Side-chain edits in a minibinder against a Blastococcus GbsR/MarR family regulator

The target was a GbsR/MarR family transcriptional regulator from Blastococcus.

Target sequence: MNGPDPGVSHRRGPSGPPVERPAGGDPTHRHVPDRADLLELVERLALELCRLAIPPMPARVLAYALVADHDTHTAGQFAEGLDVSPAAISGALHQLMDLGLVERTREPGVRSDLYALAQHNPLPRYLASRIQRVRTAEDRLTDAVQSLRRGTPGGTRISEALAFAAFLRTELGDAIARWQESPRPESDETAGG

Starting binder sequence: MKKYDEFMDAIKSGKLSPREIFNLFVDFSDEFEELKKKGEDPDKAFEQYAKVKEKIFDFFDKN

Computed backbone of the complex, before any changes:
């Protein structure tokens, strides 16, 4: 992923206006979302995950896993929950495992493979990984520019742009590392202590 | 990409649900990845995919 959009005043998960819904039954049951509401939330979250360079079907599966109450799912549970074909789920899970966002696990007494988020919140590690990959390409370009265009006005402009990009990636990497080392919003780790 | 004009007409009409629009986005993404692997006419594919993404993001922002 090529970093978040700079200059946008909103944070992740914008608090936009509520999605308009037809009037449901008893108002006391408004706190239990129906399936259509859940799937629309999943689609909207998936769209935001696409901004982080996650492909759409994998993003939909990841979004479902993020909002679900269960820690693990079979491929069949994803297909049923999202109302999509098993083939689409199988491909998406493979891609999510390749991206390091989902892991395949086994539990005693369960015959089907189980899939879980690679971490409680897998996004910081995912973003850090993508920043590292781009650094390698930038280093190669910097070396090539200095070898082939040293001293030219174009070479100077490109070298300065790459130096700024490298600086920004270092700052983003440091920010992600500090976030991962800080106390998490979920208190399970600290409560265990 | 194969359904580009059809998608643009449909999203203008307002006939697609958010789920149907996202399903088309999945289809475009799959086709785009296949075209990248082939290496054929990537500039047109990039252009069309970028426009599809823009329209999908605009749709969800409005609704």
């Amino acid at each position: 992923m090529n970093g978040p959009d700079p200059g946008v005043s909103h944070r992740r998960g914008p608090s936009g206006p509520p999605v308009e819904r037809p009037a449901g039954g008893d108002p006391t049951h408004r706190h239990v979302p129906d399936r259509a509401d859940l799937l629309e939330l999943v689609e909207r979250l998936a769209l935001e995950l696409c901004r982080l360079a996650i492909p759409p079907m994998p993003a939909r599966v990841l979004a479902y896993a993020l909002v679900a109450d269960h820690d693990t799912h079979t491929a069949g549970q994803f297909a049923e929950g999202l109302d999509v074909s098993p083939a689409a789920i199988s491909g998406a899970l493979h891609q999510l495992m390749d991206l390091g966002l989902v892991e395949r696990t086994r539990e005693p007494g369960v015959r089907s493979d189980l899939y879980a988020l690679a971490q409680h919140n897998p996004l910081p590690r995912y973003l850090a990984s993508r920043i590292q990959r781009v650094r390698t390409a930038e280093d190669r370009l910097t070396d090539a520019v200095q070898s082939l265009r040293r001293g030219t006005p174009g070479g100077t402009r490109i070298s300065e742009a790459l130096a700024f990009a490298a600086f920004l990636r270092t700052e983003l990497g440091d920010a992600i590392a500090r976030w991962q080392e800080s106390p998490r919003p979920e208190s399970d780790e600290t409560a265990g202590g | 990409m194969k359904k580009y004009d059809e998608f643009m007409d449909a999203i203008k009409s307002g006939k697609l649900s958010p789920r149907e629009i996202f399903n088309l986005f999945v289809d475009f993404s799959d086709e785009f990845e296949e075209l990248k692997k082939k290496g054929e006419d990537p500039d047109k594919a990039f252009e069309q995919y970028a426009k599809v993404k823009e329209k999908i993001f605009d749709f969800f922002d409005k609704n």

All structures and binding effects described here were predicted by computation, and none was measured in the laboratory.

When R19M+F22H+F60D was modeled in the starting binder, the predicted complex was greatly destabilized. The binder's Arg19 had formed a salt bridge with target Glu43, while its Phe22 and Phe60 had both packed against target Glu43 and Leu47. The candidate could not be placed reliably. Losing an ion pair and two nonpolar rings, and bringing an aspartate toward an acidic residue, may all have contributed.

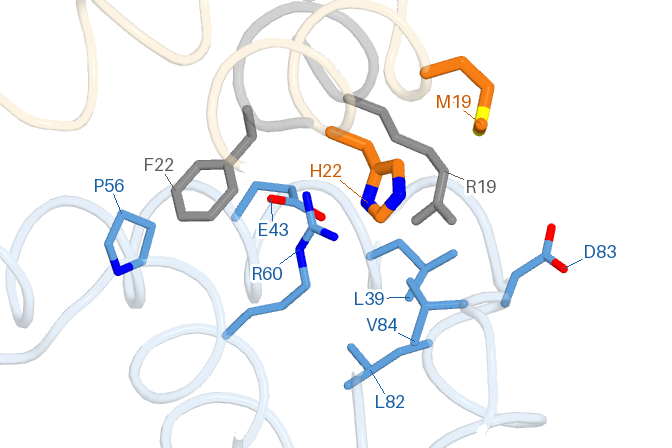
Binder edits F22H and R19M near target Glu43, Pro56, Arg60 and Leu82, with old side chains in gray, new ones in orange and target residues in blue. The close-ups each come from a single predicted structure, whose polar contacts are dashed; only those that persist from model to model count as bonds in the text.

The set F22Y+F25W+F60R underperformed the working design, still the starting binder, in predicted binding. The binder's Phe22 had lain against target Glu43, Ala46, Leu47, Pro56 and Arg60, and its Phe25 against target Cys50 and Pro56. The new contacts were uncertain, but the larger rings may have crowded this surface, and arginine at binder position 60 may have been repelled by target Arg44.

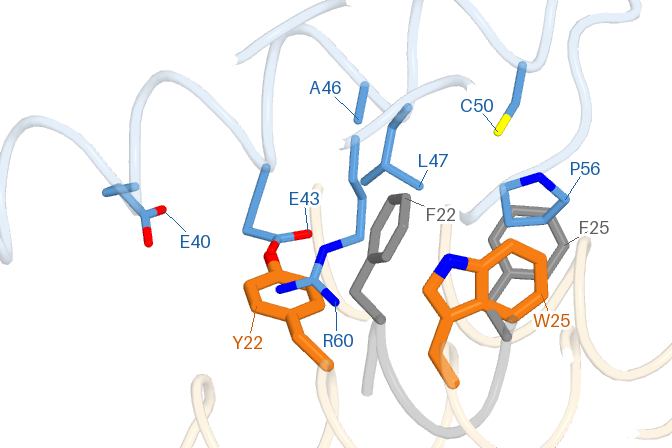
Binder edits F22Y and F25W with target Ala46, Leu47, Cys50 and Pro56.

The R19K+V26A+Y49W variant lost much of its predicted affinity. Besides its salt bridge, binder Arg19 had hydrogen-bonded to the backbone of target Leu82. Binder Val26 had covered target Pro56 and Met57, whereas binder Tyr49 only grazed that proline. No dependable arrangement emerged; lysine's more limited hydrogen bonding and alanine's smaller surface were possible causes.

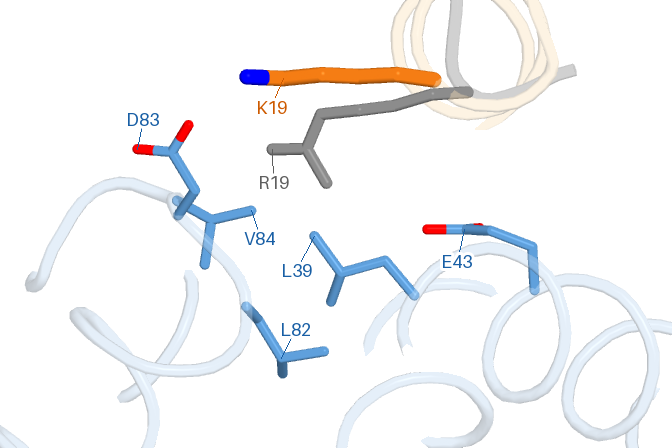
Binder edit R19K with target Glu43, Leu82 and Asp83.

Introduced into the working design, F25Q+F57M produced a large loss in predicted binding. Binder Phe25 had rested on target Cys50 and Pro56, and binder Phe57 on target Leu47 and Arg51. The candidate's placement was unresolved, but a polar amide and a flexible thioether may have been a poor exchange for two rigid rings.

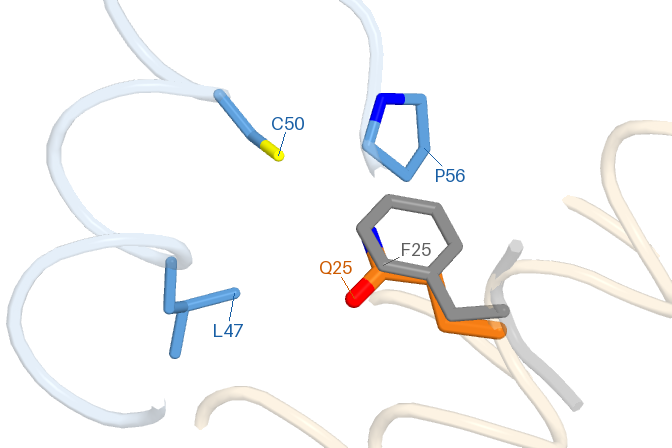
Binder edit F25Q with target Leu47, Cys50 and Pro56.

For D30E+K44E+F57H, predicted binding was stronger than that of the working design. Binder His57, in the third helix, kept the phenylalanine's packing against target Leu47 and Arg51 and added a hydrogen bond to that arginine. Binder Pro18 also came against target Glu40. Binder positions 30 and 44 made no persistent contact before or after, so the polar ring offered a plausible explanation, although its effect was not isolated. All three edits were carried forward.

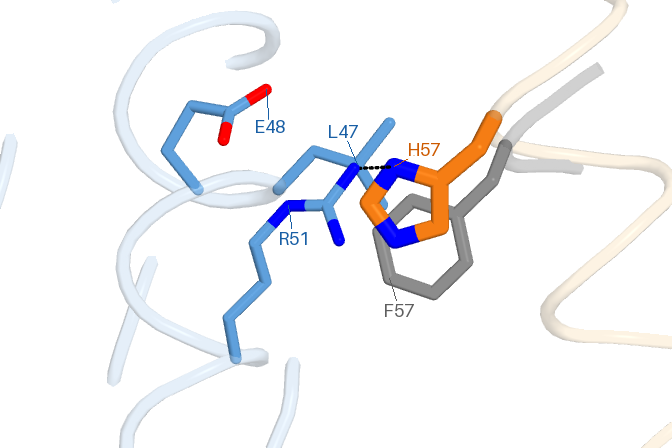
Binder edit F57H with target Leu47, Glu48 and Arg51.

When P18K+F22M was modeled, the predicted complex was stabilized. In the binder's second helix, Lys18 preserved the proline's contact with target Glu40 and added a salt bridge to it, despite lying near the positive target Arg44. Binder Met22 still touched target Glu43, Ala46 and Arg60, but lacked the ring's contacts with target Leu47 and Pro56. The new ion pair may have outweighed the reduced packing. Both edits entered the working design.

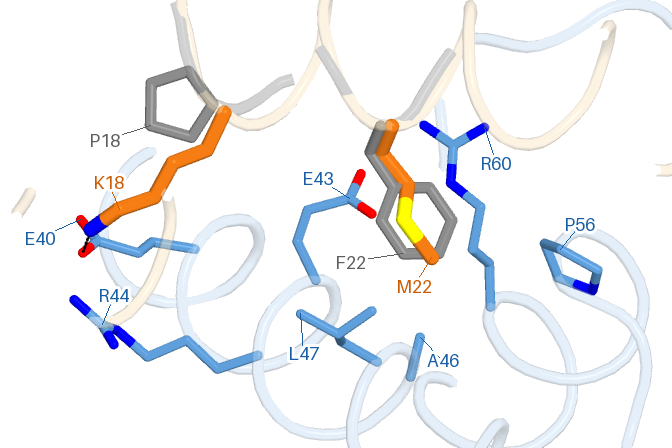
Binder edits F22M and P18K with target Glu40, Glu43, Arg44, Ala46 and Arg60.

The set M22N+N23W+H57Y fell far below the working design in predicted binding. Binder Met22 had packed against target Arg60, binder Asn23 had hydrogen-bonded to the same arginine, and binder His57 to target Arg51. Although no trustworthy complex was obtained, a short polar group and two bulkier aromatics could have disrupted these interactions.

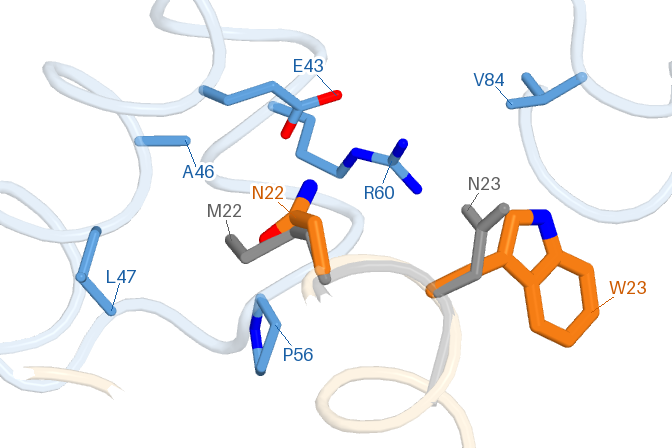
Binder edits M22N and N23W with target Glu43, Ala46 and Arg60.

The F25M+F60I variant suffered a large drop in predicted affinity. Binder Met25 kept the contact with target Pro56 and also reached target Cys50. Binder Phe60, however, had spanned target Glu43, Arg44 and Leu47, with a backbone hydrogen bond to the arginine, and isoleucine retained only the leucine contact. Binder Lys18 left target Glu40 for Leu47, losing its salt bridge. New contacts, including a salt bridge from binder Asp61 to target Arg51, apparently did not compensate.

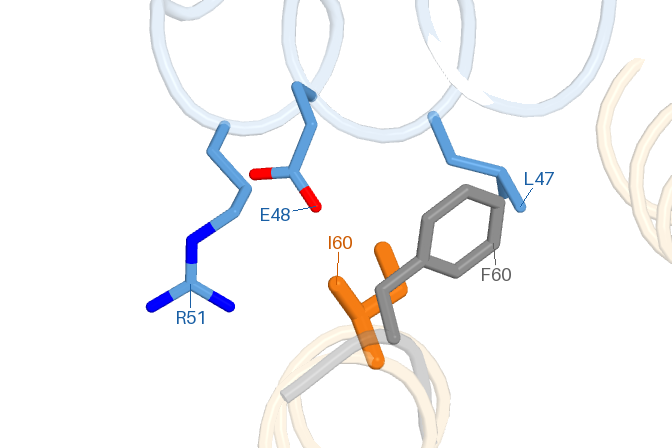
Binder edit F60I with target Leu47, Glu48 and Arg51.

Introduced into the working design, F25L+V26L+H57Y sharply reduced predicted binding. Binder Phe25 and Val26 had both rested on target Pro56, and binder His57 on target Leu47 and Arg51. The candidate had no well-defined binding mode. The leucines preserved nonpolar character, so their shape, or the tyrosine's greater length, may have been the obstacle.

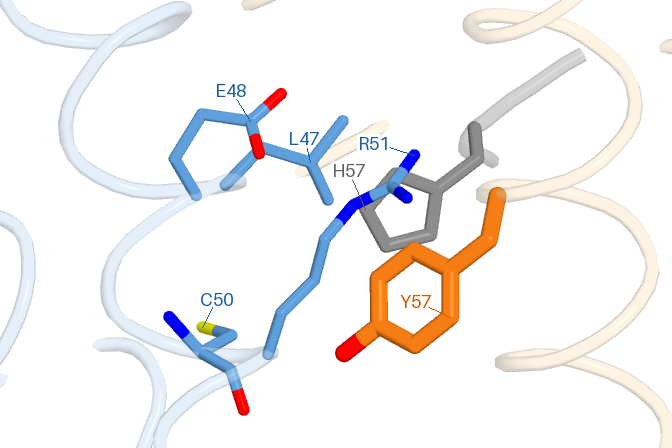
Binder edit H57Y with target Leu47, Glu48, Cys50 and Arg51.

For R19K+F60R, predicted binding was far weaker than that of the working design. By this stage binder Arg19 hydrogen-bonded to the backbone at target Leu82 and Asp83, an arrangement that lysine might not reproduce. Arginine at binder position 60 again put a positive charge where a ring had met target Arg44 and Leu47. The new contacts could not be established.

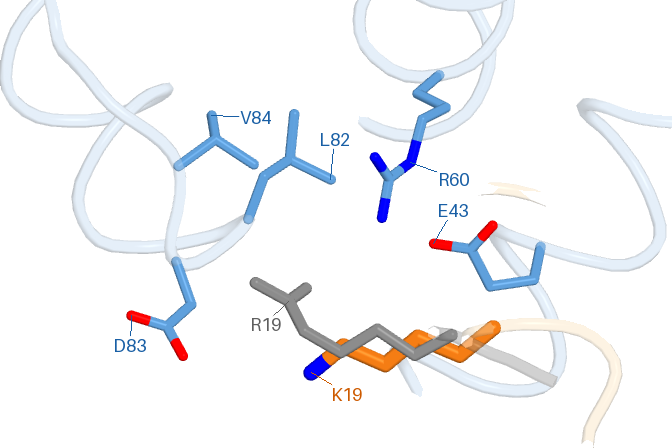
Binder edit R19K with target Arg60, Leu82 and Asp83.

When M22L+H57R was modeled, the predicted complex was severely destabilized, with no reliable geometry. Branched leucine may have fitted poorly where the flexible binder Met22 had lain among target Glu43, Ala46 and Arg60. Replacing binder His57 with arginine also exchanged a hydrogen-bond partner of target Arg51 for a like charge.

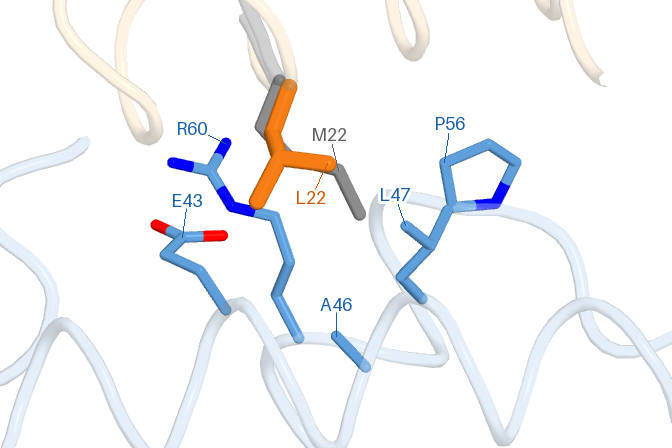
Binder edit M22L with target Glu43, Ala46 and Arg60.

The pair R19M+F25Y underperformed the working design in predicted binding. Binder Met19 settled against target Leu39 and Glu43, giving up the arginine's hydrogen bonds to the backbone of target Leu82 and Asp83. Binder Tyr25 remained on target Pro56, while binder Met22 lost contact with target Ala46. Nonpolar packing seemed an inadequate replacement for the hydrogen bonds, although the edits were not separated.

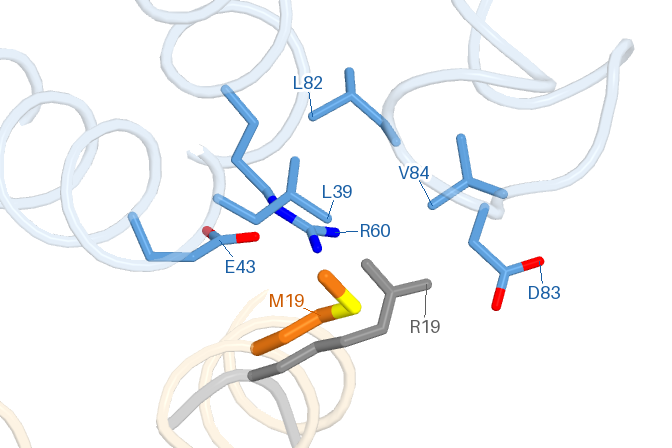
Binder edit R19M with target Leu39, Glu43, Leu82 and Asp83.

The K18L+R19K+L35K variant lost a great deal of predicted affinity and could not be positioned with confidence. Leucine could not maintain binder Lys18's salt bridge to target Glu40, and lysine may have lacked binder Arg19's reach toward the target backbone. Binder Leu35 had made no lasting target contact, so the interface gave no clue to its role.

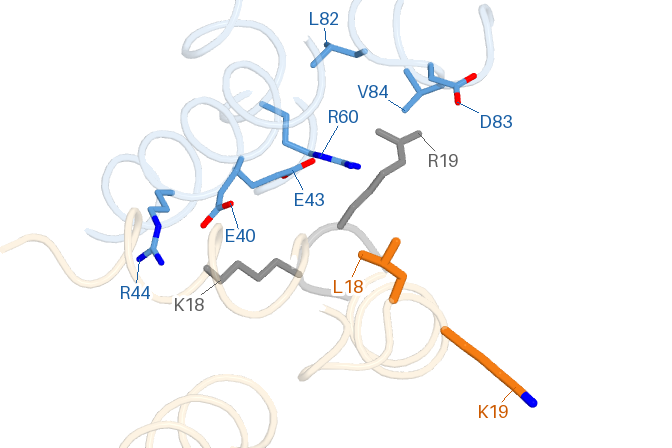
Binder edits R19K and K18L with target Glu40, Arg44, Leu82 and Asp83.

Introduced into the working design, N23E+V26I+S29N caused a steep loss in predicted binding. Binder Asn23 had hydrogen-bonded to target Arg60, and binder Val26 and Ser29 had sat against target Pro56. Glutamate might have been expected to pair with the arginine, but no credible complex emerged. The larger side chains may have lacked room around the proline.

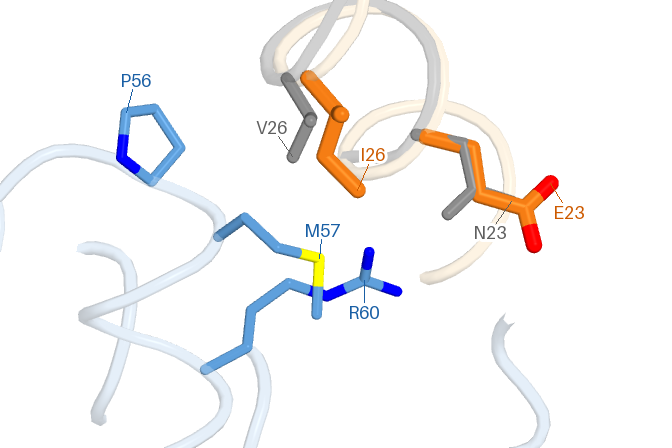
Binder edits V26I and N23E with target Pro56, Met57 and Arg60.

For R19H+D58E, predicted binding was stronger than that of the working design. Binder Arg19 had held a positive charge close to target Arg60, whereas His19 hydrogen-bonded to both that arginine and target Glu43. It kept the packing and backbone hydrogen bond at target Asp83, although the bond to target Leu82 was lost, as was binder Met22's contact with target Ala46. Binder position 58 had no stable target contact in either form. Trading repulsion for hydrogen bonds plausibly helped, though the edits were tested only together. Both were kept.

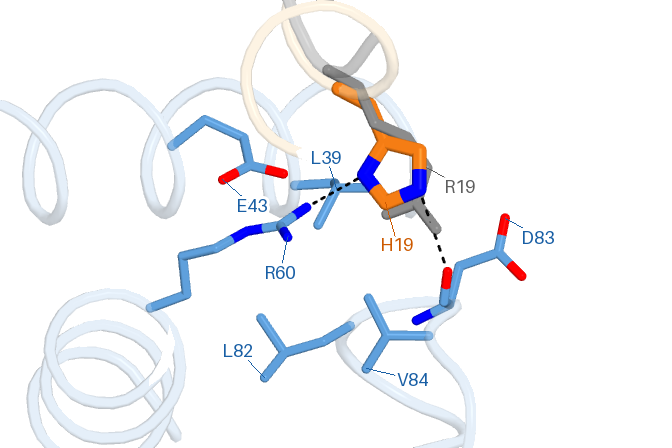
Binder edit R19H with target Glu43, Arg60 and Asp83.

This candidate was the best overall. It carried P18K+R19H+F22M+D30E+K44E+F57H+D58E, had a confidently modeled interface, and far surpassed the starting binder in predicted binding.

Final binder sequence: MKKYDEFMDAIKSGKLSKHEIMNLFVDFSEEFEELKKKGEDPDEAFEQYAKVKEKIHEFFDKN

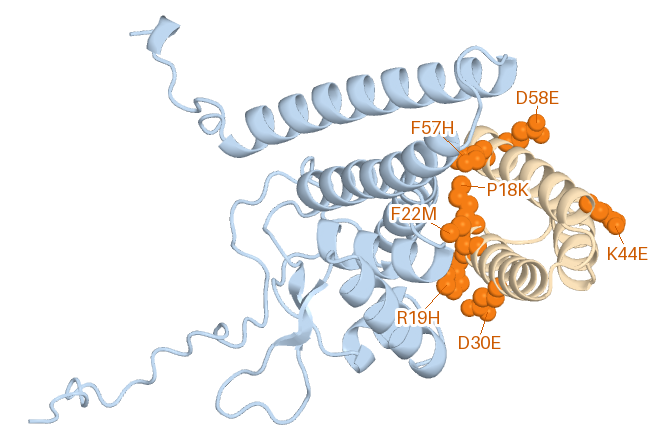
The final complex, with the target in pale blue, the binder in pale orange and side chains that differ from the start as orange spheres.

Overall, the predictions favored a binder whose second and third helices covered target Leu47 and Pro56 while offering polar partners to the surrounding charges. On the binder, those partners were Lys18 for target Glu40, His19 for target Glu43, Arg60 and the Asp83 backbone, Asn23 for target Arg60, and His57 for target Arg51. The favored packing came from the binder's flexible Met22, aromatic Phe25 and Phe60, and compact Val26 and Ser29, with its Ile56 also meeting target Leu47.

The predictions disfavored every candidate that replaced binder Phe25, Val26, Phe60 or Asn23, as well as those with lysine or methionine at binder position 19 or tyrosine, arginine or methionine at position 57. Because edits always came in combination, these preferences were inferred. They pointed toward preserving the nonpolar fit and meeting the target's arginines with neutral hydrogen-bonding groups, avoiding added positive charge unless an acidic partner lay within reach.